# Editing an antibody Fv against an Elizabethkingia anophelis protein

The target was a heme-degrading domain-containing protein from Elizabethkingia anophelis.

Target sequence: MEIINLEQFNNRIAFEIGTKVIDLAKSRNQYIAIEIIRLNHTVFLYVDDTLSMDKNNWLRRKSNVSKQFGRSSLSVKNSLLNSNTTLYEKYGLNENDYTAKGGSIPIFVKEAGMVALITVSGLQDEEDHNIIIEALENYLK

Starting Fv, numbered sequentially along each chain: VH: QVQLVESGGGVVQPGRSLRLSCAASGFTFSDYEMHWVRQAPGKGLEWVALIEYLKGQKYYSDSVKGRFTISRDNSKNTLYLQLKSLRPDDTAVYYCVGIEDFPDQEVKDHWGQGTLVTVSS VL: DIQMTQSPSSLSASIGDRVTITCRASRHVEGELNWYQHKPGRAPKLLIYEASSLAAGVPSRFSGSGSGTDFTFTISSLQPEDFATYYCQQSYGYIRAFGGGTKVDIK

Predicted starting complex, target first:
């Protein structure tokens, strides 16, 4: 899944989706950090008590990638590895601000475009990506 | 406690084949990225290969690509390295390595004791 | 494969000395650089991951810095147990490469 398509998005929906991701992680004894950003500000943030201080700013650096490319940070990672390059070498994007690791997906609303970014950290990067998808599938049922 | 135990090393002639095994215990083996690393006598560490856990993709150093095959059997908690077309410069202690690498958590590594492969005529 | 140039290849130091080792990658590897300690007769041990993060149980006298192509490893005050060989290892993507190692001997 390269993007999330929703019929609508608001702060209550962000809270509901964010909570579903947290509940899914807890049900699996997984410890995560999650942030949902409306393009200019954070509307949902949770960091499990067991996680260390984020010395690498993974949430911000992953979300900057999905925002920059309009698709999941995992799909950007796969594209770079298939081309045997880095964000810096190909696009001049500094690693202090960008990281092409899985776990960030842009949220689109029809006719509004990209309205938000959902980002998870704390698992292996493909699992960070997949837990968002799994929680969203459960939420939309 | 995590344990990795290599076996299958020995003395072989150039051009022959050998299979190394690494028995794992004390963790959920199927969730771990697994590696082989070797050290030739009097030399430094050399990365040989890895196998990821999700899709099972395999990656090799240029020095062994086409000759060595990494594999795993999750039902037996065992990592393998098939060594074909062996050369004298493949002589080394071969280590099995498991990596716990979760973002925002401390990384942990687990190494076996190594098994010696000697390739000589 | 990526070439990792590690320097110096060896050094002699006294207990209490500050020790610095450098590692240069042949291409940009972001912050994906690890440091290992290896003592004769023992398995290697991870000290630093992601250029600057301490692995579990590693004393704070060990530190790392750098990004891109140039990386530095430092022992702030050398202890008797720190005489060993140290290796950098790049971990960007799925290919790995070790540096040539730096042997730290007692002076």
């Amino acid at each position: 899944m390269e993007i999330i398509n929703l019929e609508q998005f608001n702060n209550r929906i962000a809270f509901e989706i964010g909570t579903k991701v947290i509940d899914l992680a807890k049900s699996r004894n997984q410890y995560i950090a999650i942030e949902i950003i409306r393009l200019n500000h954070t509307v949902f943030l949770y960091v499990d008590d067991t996680l260390s201080m984020d010395k690498n700013n993974w949430l911000r650096r992953k979300s900057n990638v999905s925002k920059q490319f309009g698709r999941s940070s995992l799909s950007v990672k796969n594209s770079l590895l298939n081309s045997n390059t880095t964000l810096y070498e190909k696009y001049g994007l500094n690693e202090n601000d960008y990281t092409a690791k899985g776990g960030s997906i842009p949220i689109f609303v029809k006719e509004a475009g990209m309205v938000a970014l959902i980002t998870v950290s704390g698992l292996q990067d493909e699992e960070d990506h997949n837990i968002i998808i799994e929680a969203l599938e459960n939420y939309l049922k | 406690q995590v344990q990795l135990v290599e076996s299958g090393g020995g003395v072989v002639q150039p051009g022959r084949s050998l299979r190394l095994s690494c028995a794992a215990s004390g963790f959920t083996f199927s969730d771990y990225e697994m590696h082989w690393v070797r050290q030739a006598p009097g030399k430094g560490l050399e990365w040989v290969a890895l196998i990821e856990y999700l899709k099972g993709q395999k990656y090799y150093s240029d020095s062994v690509k086409g000759r060595f095959t990494i594999s795993r059997d999750n039902s037996k908690n065992t990592l393998y390295l098939q060594l074909k077309s062996l050369r004298p410069d493949d002589t080394a202690v071969y280590y099995c390595v498991g990596i716990e690498d979760f973002p925002d958590q401390e990384v942990k590594d687990h190494w076996g004791q190594g098994t010696l492969v000697t390739v000589s005529s | 494969d990526i070439q990792m140039t590690q320097s110096p290849s060896s050094l002699s130091a006294s207990i209490g000395d500050r020790v610095t080792i450098t590692c240069r990658a042949s291409r940009h590897v972001e912050g994906e650089l690890n440091w290992y300690q290896h003592k004769p007769g023992r398995a290697p041990k991870l000290l630093i991951y992601e250029a600057s993060s301490l692995a579990a149980g590693v004393p704070s006298r060990f530190s790392g810095s750098g990004s891109g192509t140039d990386f530095t490893f430092t022992i702030s005050s050398l202890q008797p147990e720190d005489f060993a060989t140290y290796y950098c290892q790049q971990s960007y993507g799925y290919i790995r490469a070790f540096g040539g190692g730096t042997k730290v001997d007692i002076k």

All structures were predicted, and each edit's effect came from comparing computed interfaces, not from measurement.

## Trial 1: VL Glu30Tyr

VL Glu30, in CDR-L1, rested against target Glu95. In the Glu30Tyr variant, predicted recognition was far poorer than in the starting design, which remained the template for further edits. No reliable pose emerged, so the cause was uncertain; perhaps the ring was too bulky, or the carboxylate mattered.

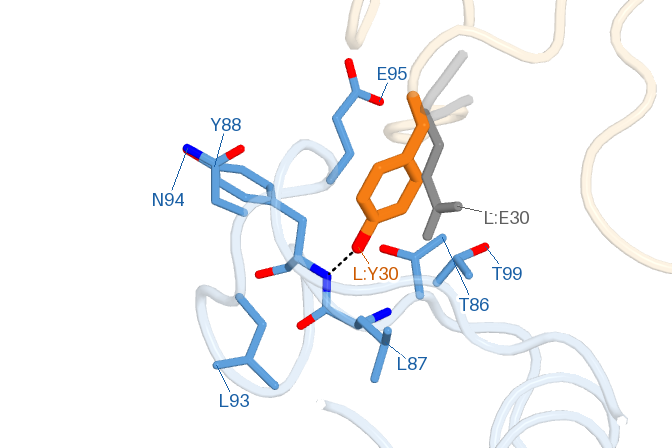
VL Glu30Tyr near target Thr86, Tyr88 and Glu95, with the old side chain gray, the new one orange and target residues blue. Here and below, any dashes link polar atoms that lie close in one sampled model; a bond that most other predictions lack is treated as absent in the text.

## Trial 2: VH Glu100Tyr

VH Glu100, in CDR-H3, had no consistent contact with the target. Modelling suggested that Glu100Tyr greatly enhanced recognition, and the variant became the template. The tyrosine made no persistent contact either, and small gains and losses elsewhere did not explain the effect. Removing a charge from this acidic loop may have suited a target surface bearing its own acids.

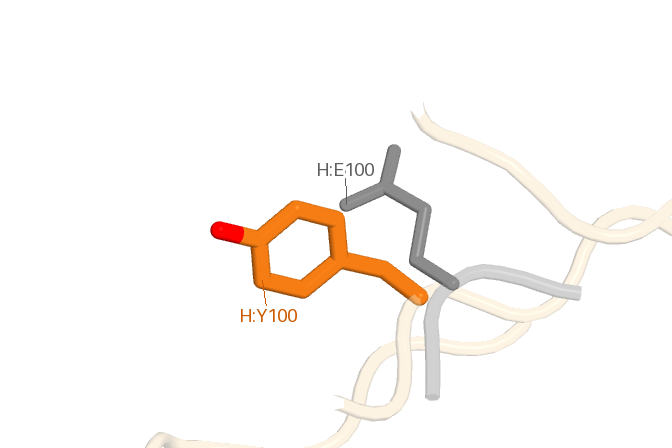
VH Glu100Tyr, with no target residue near enough to draw.

## Trial 3: VL Gly31Leu

VL Gly31, in CDR-L1, had no regular partner on the target. Predicted affinity after Gly31Leu was essentially unchanged, and the template kept glycine. The leucine reached target Glu95, but that extra packing apparently counted for little here.

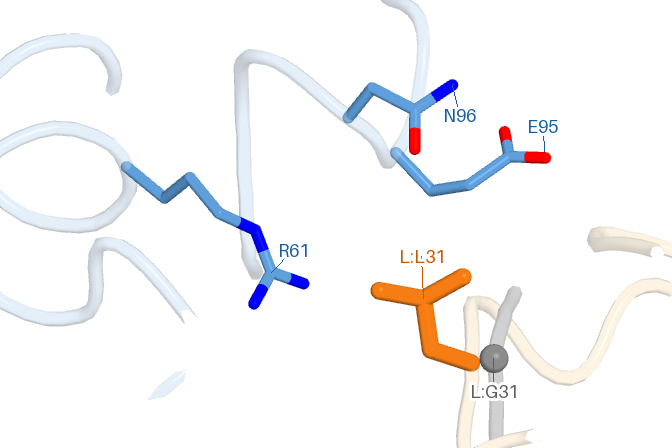
VL Gly31Leu beside target Arg61, Glu95 and Asn96.

## Trial 4: VL Gly31Lys

The same unengaged glycine was changed to lysine. In this variant, modelled recognition roughly equalled the template's, and the edit was not kept. The lysine lay against target Glu95 and Asn96, hydrogen-bonding to the latter. The position seemed to tolerate both greasy and charged side chains without rewarding either.

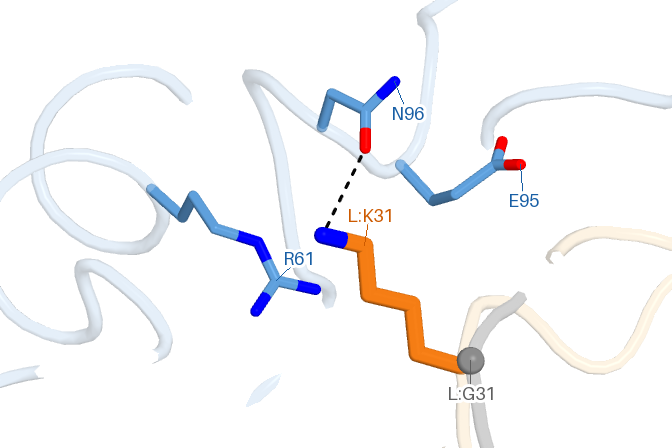
VL Gly31Lys beside target Arg61, Glu95 and Asn96.

## Trial 5: VH Leu54Asp and VL Tyr94His

VH Leu54 in CDR-H2 touched target Glu127, and VL Tyr94 in CDR-L3 touched target Leu81. The model suggested that the pair of edits hardly affected recognition, so the template stood. The aspartate sat near the like-charged Glu127, and the histidine only grazed Leu81. A repulsion between VH Glu52 and target Glu126 disappeared, possibly offsetting those costs.

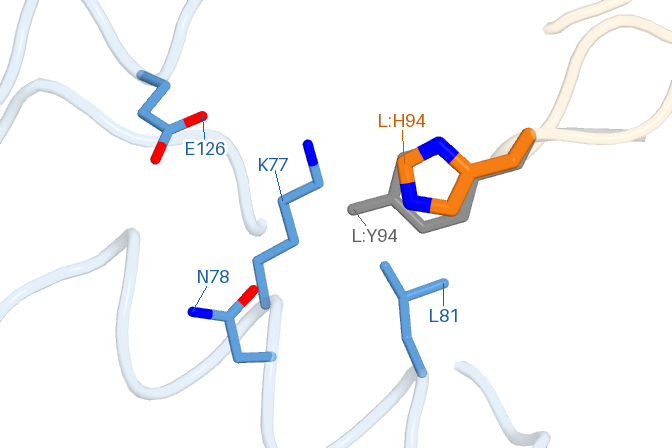
VL Tyr94His with target Lys77, Asn78 and Leu81.

## Trial 6: VH Phe102His

VH Phe102, in CDR-H3, leaned on target Leu123. Computed affinity following Phe102His came out lower, and the edit was dropped. The histidine merely brushed target Gly122, suggesting that the smaller, more polar ring could not maintain the hydrophobic contact with Leu123.

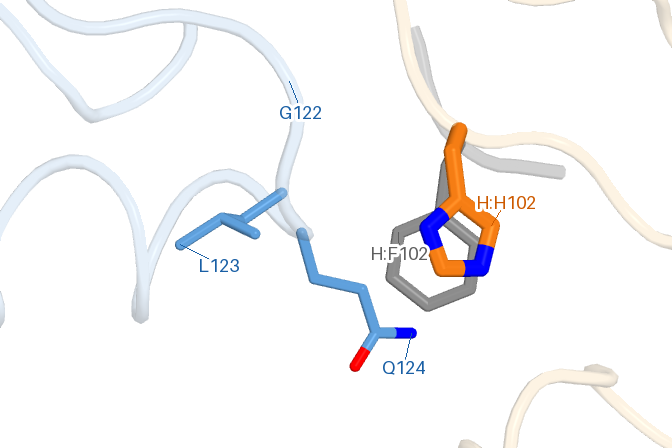
VH Phe102His beside target Gly122, Leu123 and Gln124.

## Trial 7: VL His28Leu

VL His28, in CDR-L1, packed against target Tyr88 and Glu89, hydrogen-bonding to Glu95 and, through its backbone, to Glu89. In the His28Leu variant, predicted recognition fell far below the template's, so histidine stayed. The Fv could not be placed with confidence. Leucine offers neither a flat ring nor side-chain hydrogen bonds, and either loss could have mattered.

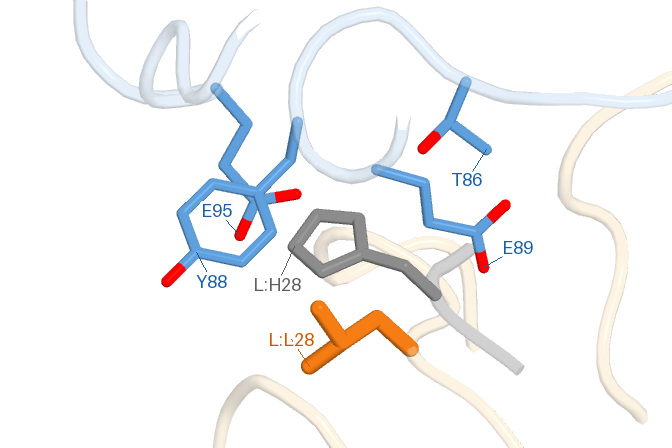
VL His28Leu among target Thr86, Tyr88, Glu89 and Glu95.

## Trial 8: VH Pro103Trp

VH Pro103, in CDR-H3, sat against target Gly122 and Leu123. Modelling indicated that Pro103Trp hindered recognition, and the template was retained. The tryptophan packed against target Trp58 and Lys101, with its backbone hydrogen-bonded to Trp58. However, VH Phe102 left target Leu123, and VH Asp104 lost its main-chain bond to target Ser52. Accommodating the indole probably displaced its neighbours.

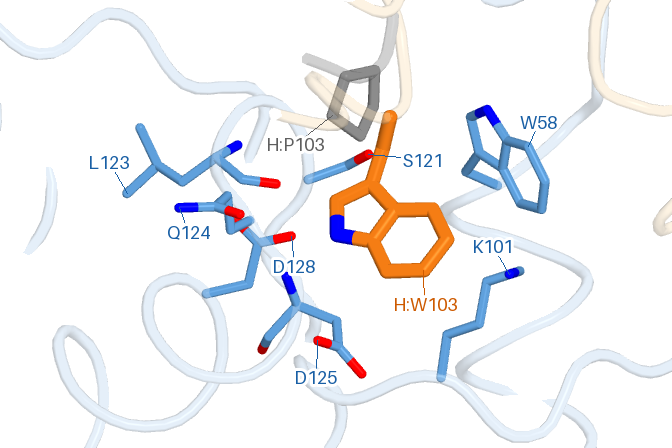
VH Pro103Trp among target Trp58, Lys101, Leu123 and Asp125.

## Trial 9: VH Pro103Phe

The same proline, against target Gly122 and Leu123, was replaced by phenylalanine. Predicted affinity turned out higher, and this became the template. The new residue nestled among target Trp58, Lys62, Lys101, Gln124 and Asp125 and formed main-chain hydrogen bonds with Gly122 and Leu123. VH Asp104 also regained a bond to target Ser121. Replacing proline frees a backbone NH, and phenylalanine seemed to fill the site without the disruption tryptophan caused.

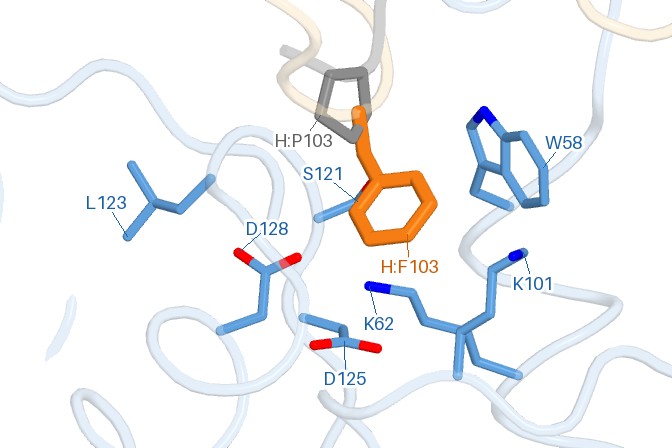
VH Pro103Phe among target Trp58, Lys62, Lys101 and Asp125.

## Trial 10: VH Tyr53Phe, VH Lys55Ser and VL Tyr92Phe

In CDR-H2, VH Tyr53 touched target Gln124, and VH Lys55 formed a salt bridge with target Glu126. In CDR-L3, VL Tyr92 lay on target Leu81 and Thr86 and hydrogen-bonded to the Thr85 backbone. In the triple variant, modelled recognition was much poorer, and none of the edits was kept. There was no trustworthy pose. Losing the salt bridge or the VL Tyr92 hydroxyl was a plausible cause, but the edits could not be separated.

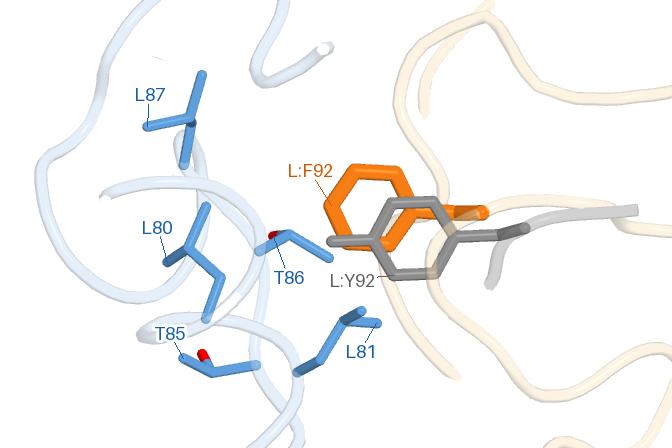
VL Tyr92Phe near target Leu81, Thr85 and Thr86.

## Trial 11: VL Glu30Arg

VL Glu30 now touched target Thr86 as well as Glu95. The model suggested that Glu30Arg severely hindered recognition, so glutamate stayed. As with tyrosine, no convincing complex formed. An opposite charge beside target Glu95 might have looked attractive, but both results hinted that this spot needed glutamate's smaller size or its hydrogen-bond acceptors.

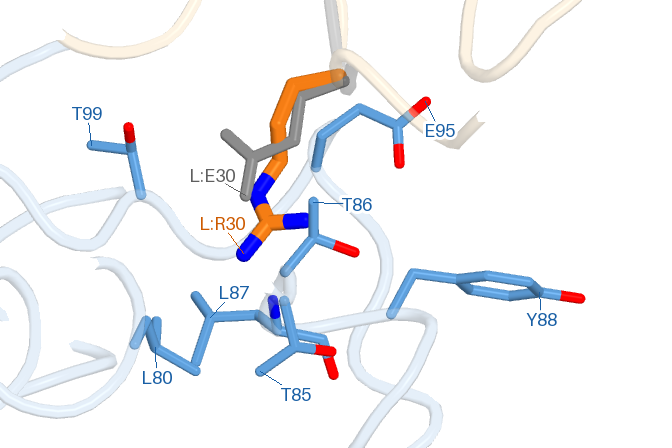
VL Glu30Arg, laid onto the earlier design's pose, near target Thr86, Leu87 and Glu95.

## Trial 12: VL Leu54Tyr

VL Leu54, in CDR-L2, only skimmed target Lys55. Computed affinity after Leu54Tyr was about the same, and the template stood. The tyrosine found no lasting partner, although VL Glu50 gained a salt bridge to target Arg61. The position was probably too peripheral to matter.

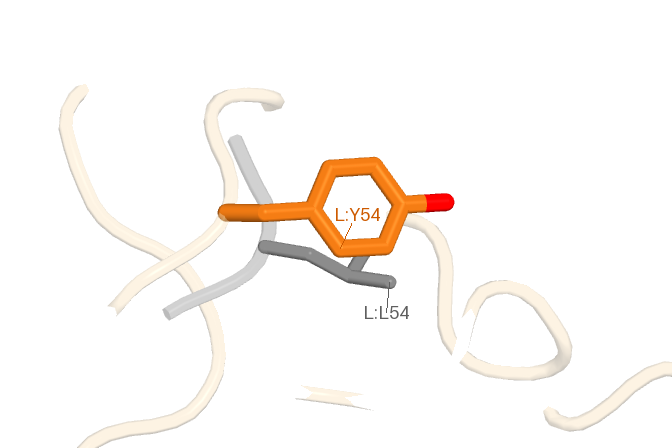
VL Leu54Tyr, with no target residue close enough to show.

## Trial 13: VH Phe103Ile

VH Phe103 lay among target Trp58, Lys62, Lys101, Gln124 and Asp125, its backbone paired with Gly122 and Leu123. In the Phe103Ile variant, predicted recognition was far poorer, so phenylalanine remained. Isoleucine preserved the backbone bonds but lost target Lys62 and Gln124, and VH Glu52 again approached the like-charged target Glu126. A short, branched side chain apparently underfilled the site.

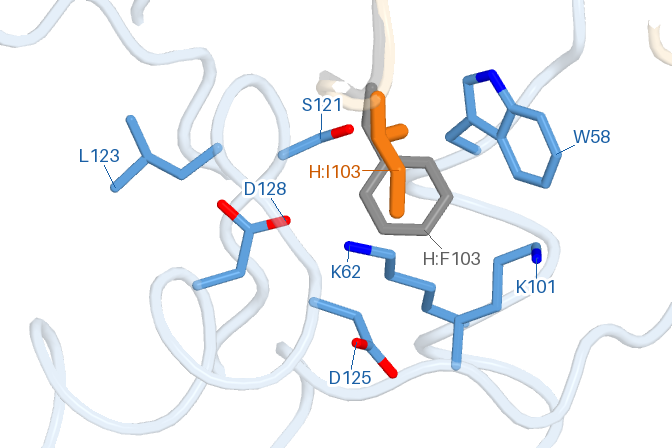
VH Phe103Ile among target Trp58, Lys62, Lys101 and Asp125.

## Trial 14: VH Phe102Pro and VL Glu32Asp

VH Phe102 covered target Gly122, Leu123 and Gln124, while VL Glu32, in CDR-L1, formed a salt bridge with target Lys101. Modelling suggested that the edits together enhanced recognition, and both entered the template. The proline still touched Leu123, the aspartate kept the bridge, and target Gln124 gained packing from VH Tyr100 and a hydrogen bond from the VH Asp101 backbone. Unlike histidine, proline may have stiffened the loop while preserving a nonpolar contact, though neither edit was tested alone.

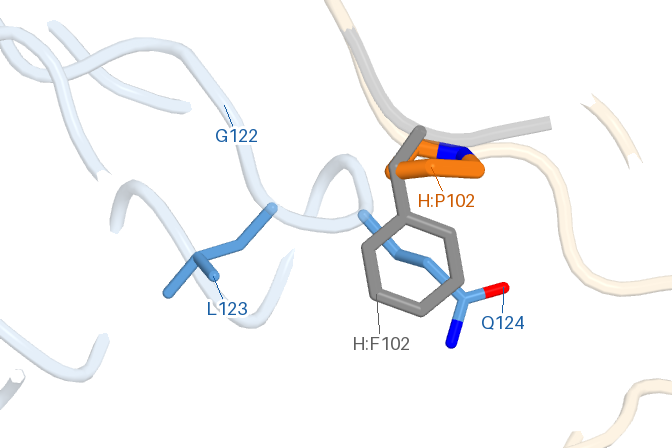
VH Phe102Pro beside target Gly122, Leu123 and Gln124.

## Trial 15: VH Gln105Arg, VL Gly31Leu and VL Asp32Glu

VH Gln105, in CDR-H3, touched target Leu51 and hydrogen-bonded to the backbones of target Tyr31 and Gly122. VL Gly31 remained unengaged, and VL Asp32 paired with target Lys101. Predicted affinity following these edits was higher, and all were carried forward.

The arginine kept glutamine's contacts and added a hydrogen bond to target Thr50, the leucine met target Glu95, and the restored glutamate held the salt bridge. VH Asp104 gained hydrogen bonds to target Ser52 and Asp54, despite nearing the latter's charge. Since Gly31Leu had been neutral earlier, arginine's longer reach was a plausible contributor, but its effect was not isolated.

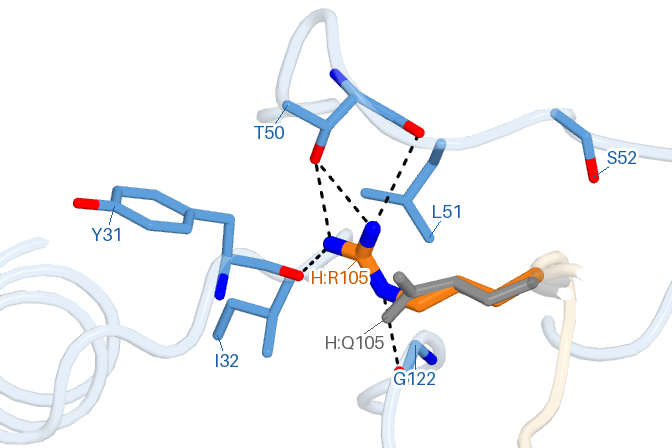
VH Gln105Arg among target Tyr31, Thr50, Leu51 and Gly122.

## Trial 16: VL Arg27Ile

VL Arg27, in CDR-L1, formed a salt bridge with target Glu89 and hydrogen-bonded to the side chain and backbone of target Asn84. In the Arg27Ile variant, modelled recognition was poorer, and the edit was discarded. Isoleucine scarcely reached Glu89, and VL Glu30 and Tyr92 lost some packing nearby. Arginine's polar contacts had probably secured this edge of the interface.

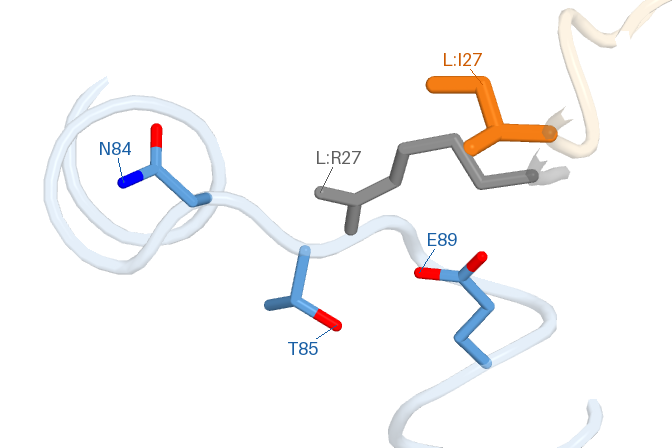
VL Arg27Ile near target Asn84, Thr85 and Glu89.

## What this target wants from a binder

The best design came from trial 15 and was predicted to bind far better than the start. It carried VH Glu100Tyr, Phe102Pro, Pro103Phe and Gln105Arg, plus VL Gly31Leu.

Final Fv: VH: QVQLVESGGGVVQPGRSLRLSCAASGFTFSDYEMHWVRQAPGKGLEWVALIEYLKGQKYYSDSVKGRFTISRDNSKNTLYLQLKSLRPDDTAVYYCVGIYDPFDREVKDHWGQGTLVTVSS VL: DIQMTQSPSSLSASIGDRVTITCRASRHVELELNWYQHKPGRAPKLLIYEASSLAAGVPSRFSGSGSGTDFTFTISSLQPEDFATYYCQQSYGYIRAFGGGTKVDIK

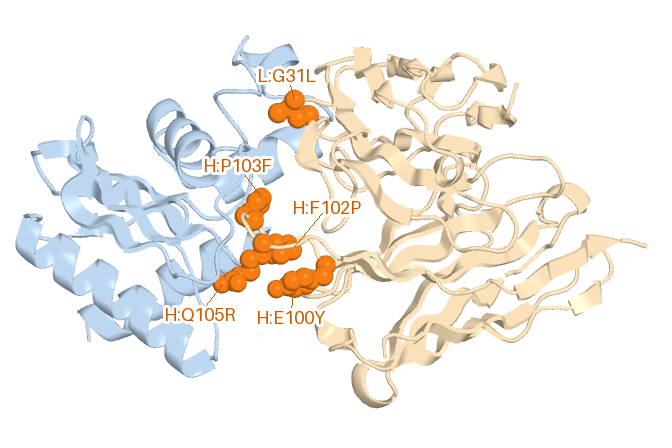
The final complex, with the target pale blue, the binder pale orange and side chains that differ from the start as orange spheres.

The predictions favored a CDR-H3 centred on VH Phe103, its ring against target Trp58, Lys62 and Lys101 and its backbone paired with Gly122 and Leu123. Around it, they preferred tyrosine over glutamate at VH 100 and a nonpolar residue at VH 102. In the best design, VH Asp104 and Arg105 supplied hydrogen bonds to the target loop spanning Thr50 to Asp54.

On VL, the predictions favored keeping the original polar residues: Arg27 facing target Asn84 and Glu89, and His28 and Glu30 along the stretch from target Thr86 to Glu95. An acid at VL 32 consistently paired with target Lys101. VH Tyr53, VH Lys55 and VL Tyr92 looked worth preserving, although they were tested only together.

VL 31 and VL 54 appeared tolerant. The changes to avoid, by these predictions, were an oversized or short, branched side chain at VH 103, histidine at VH 102, aliphatic residues at VL 27 or 28, and larger, non-acidic ones at VL 30.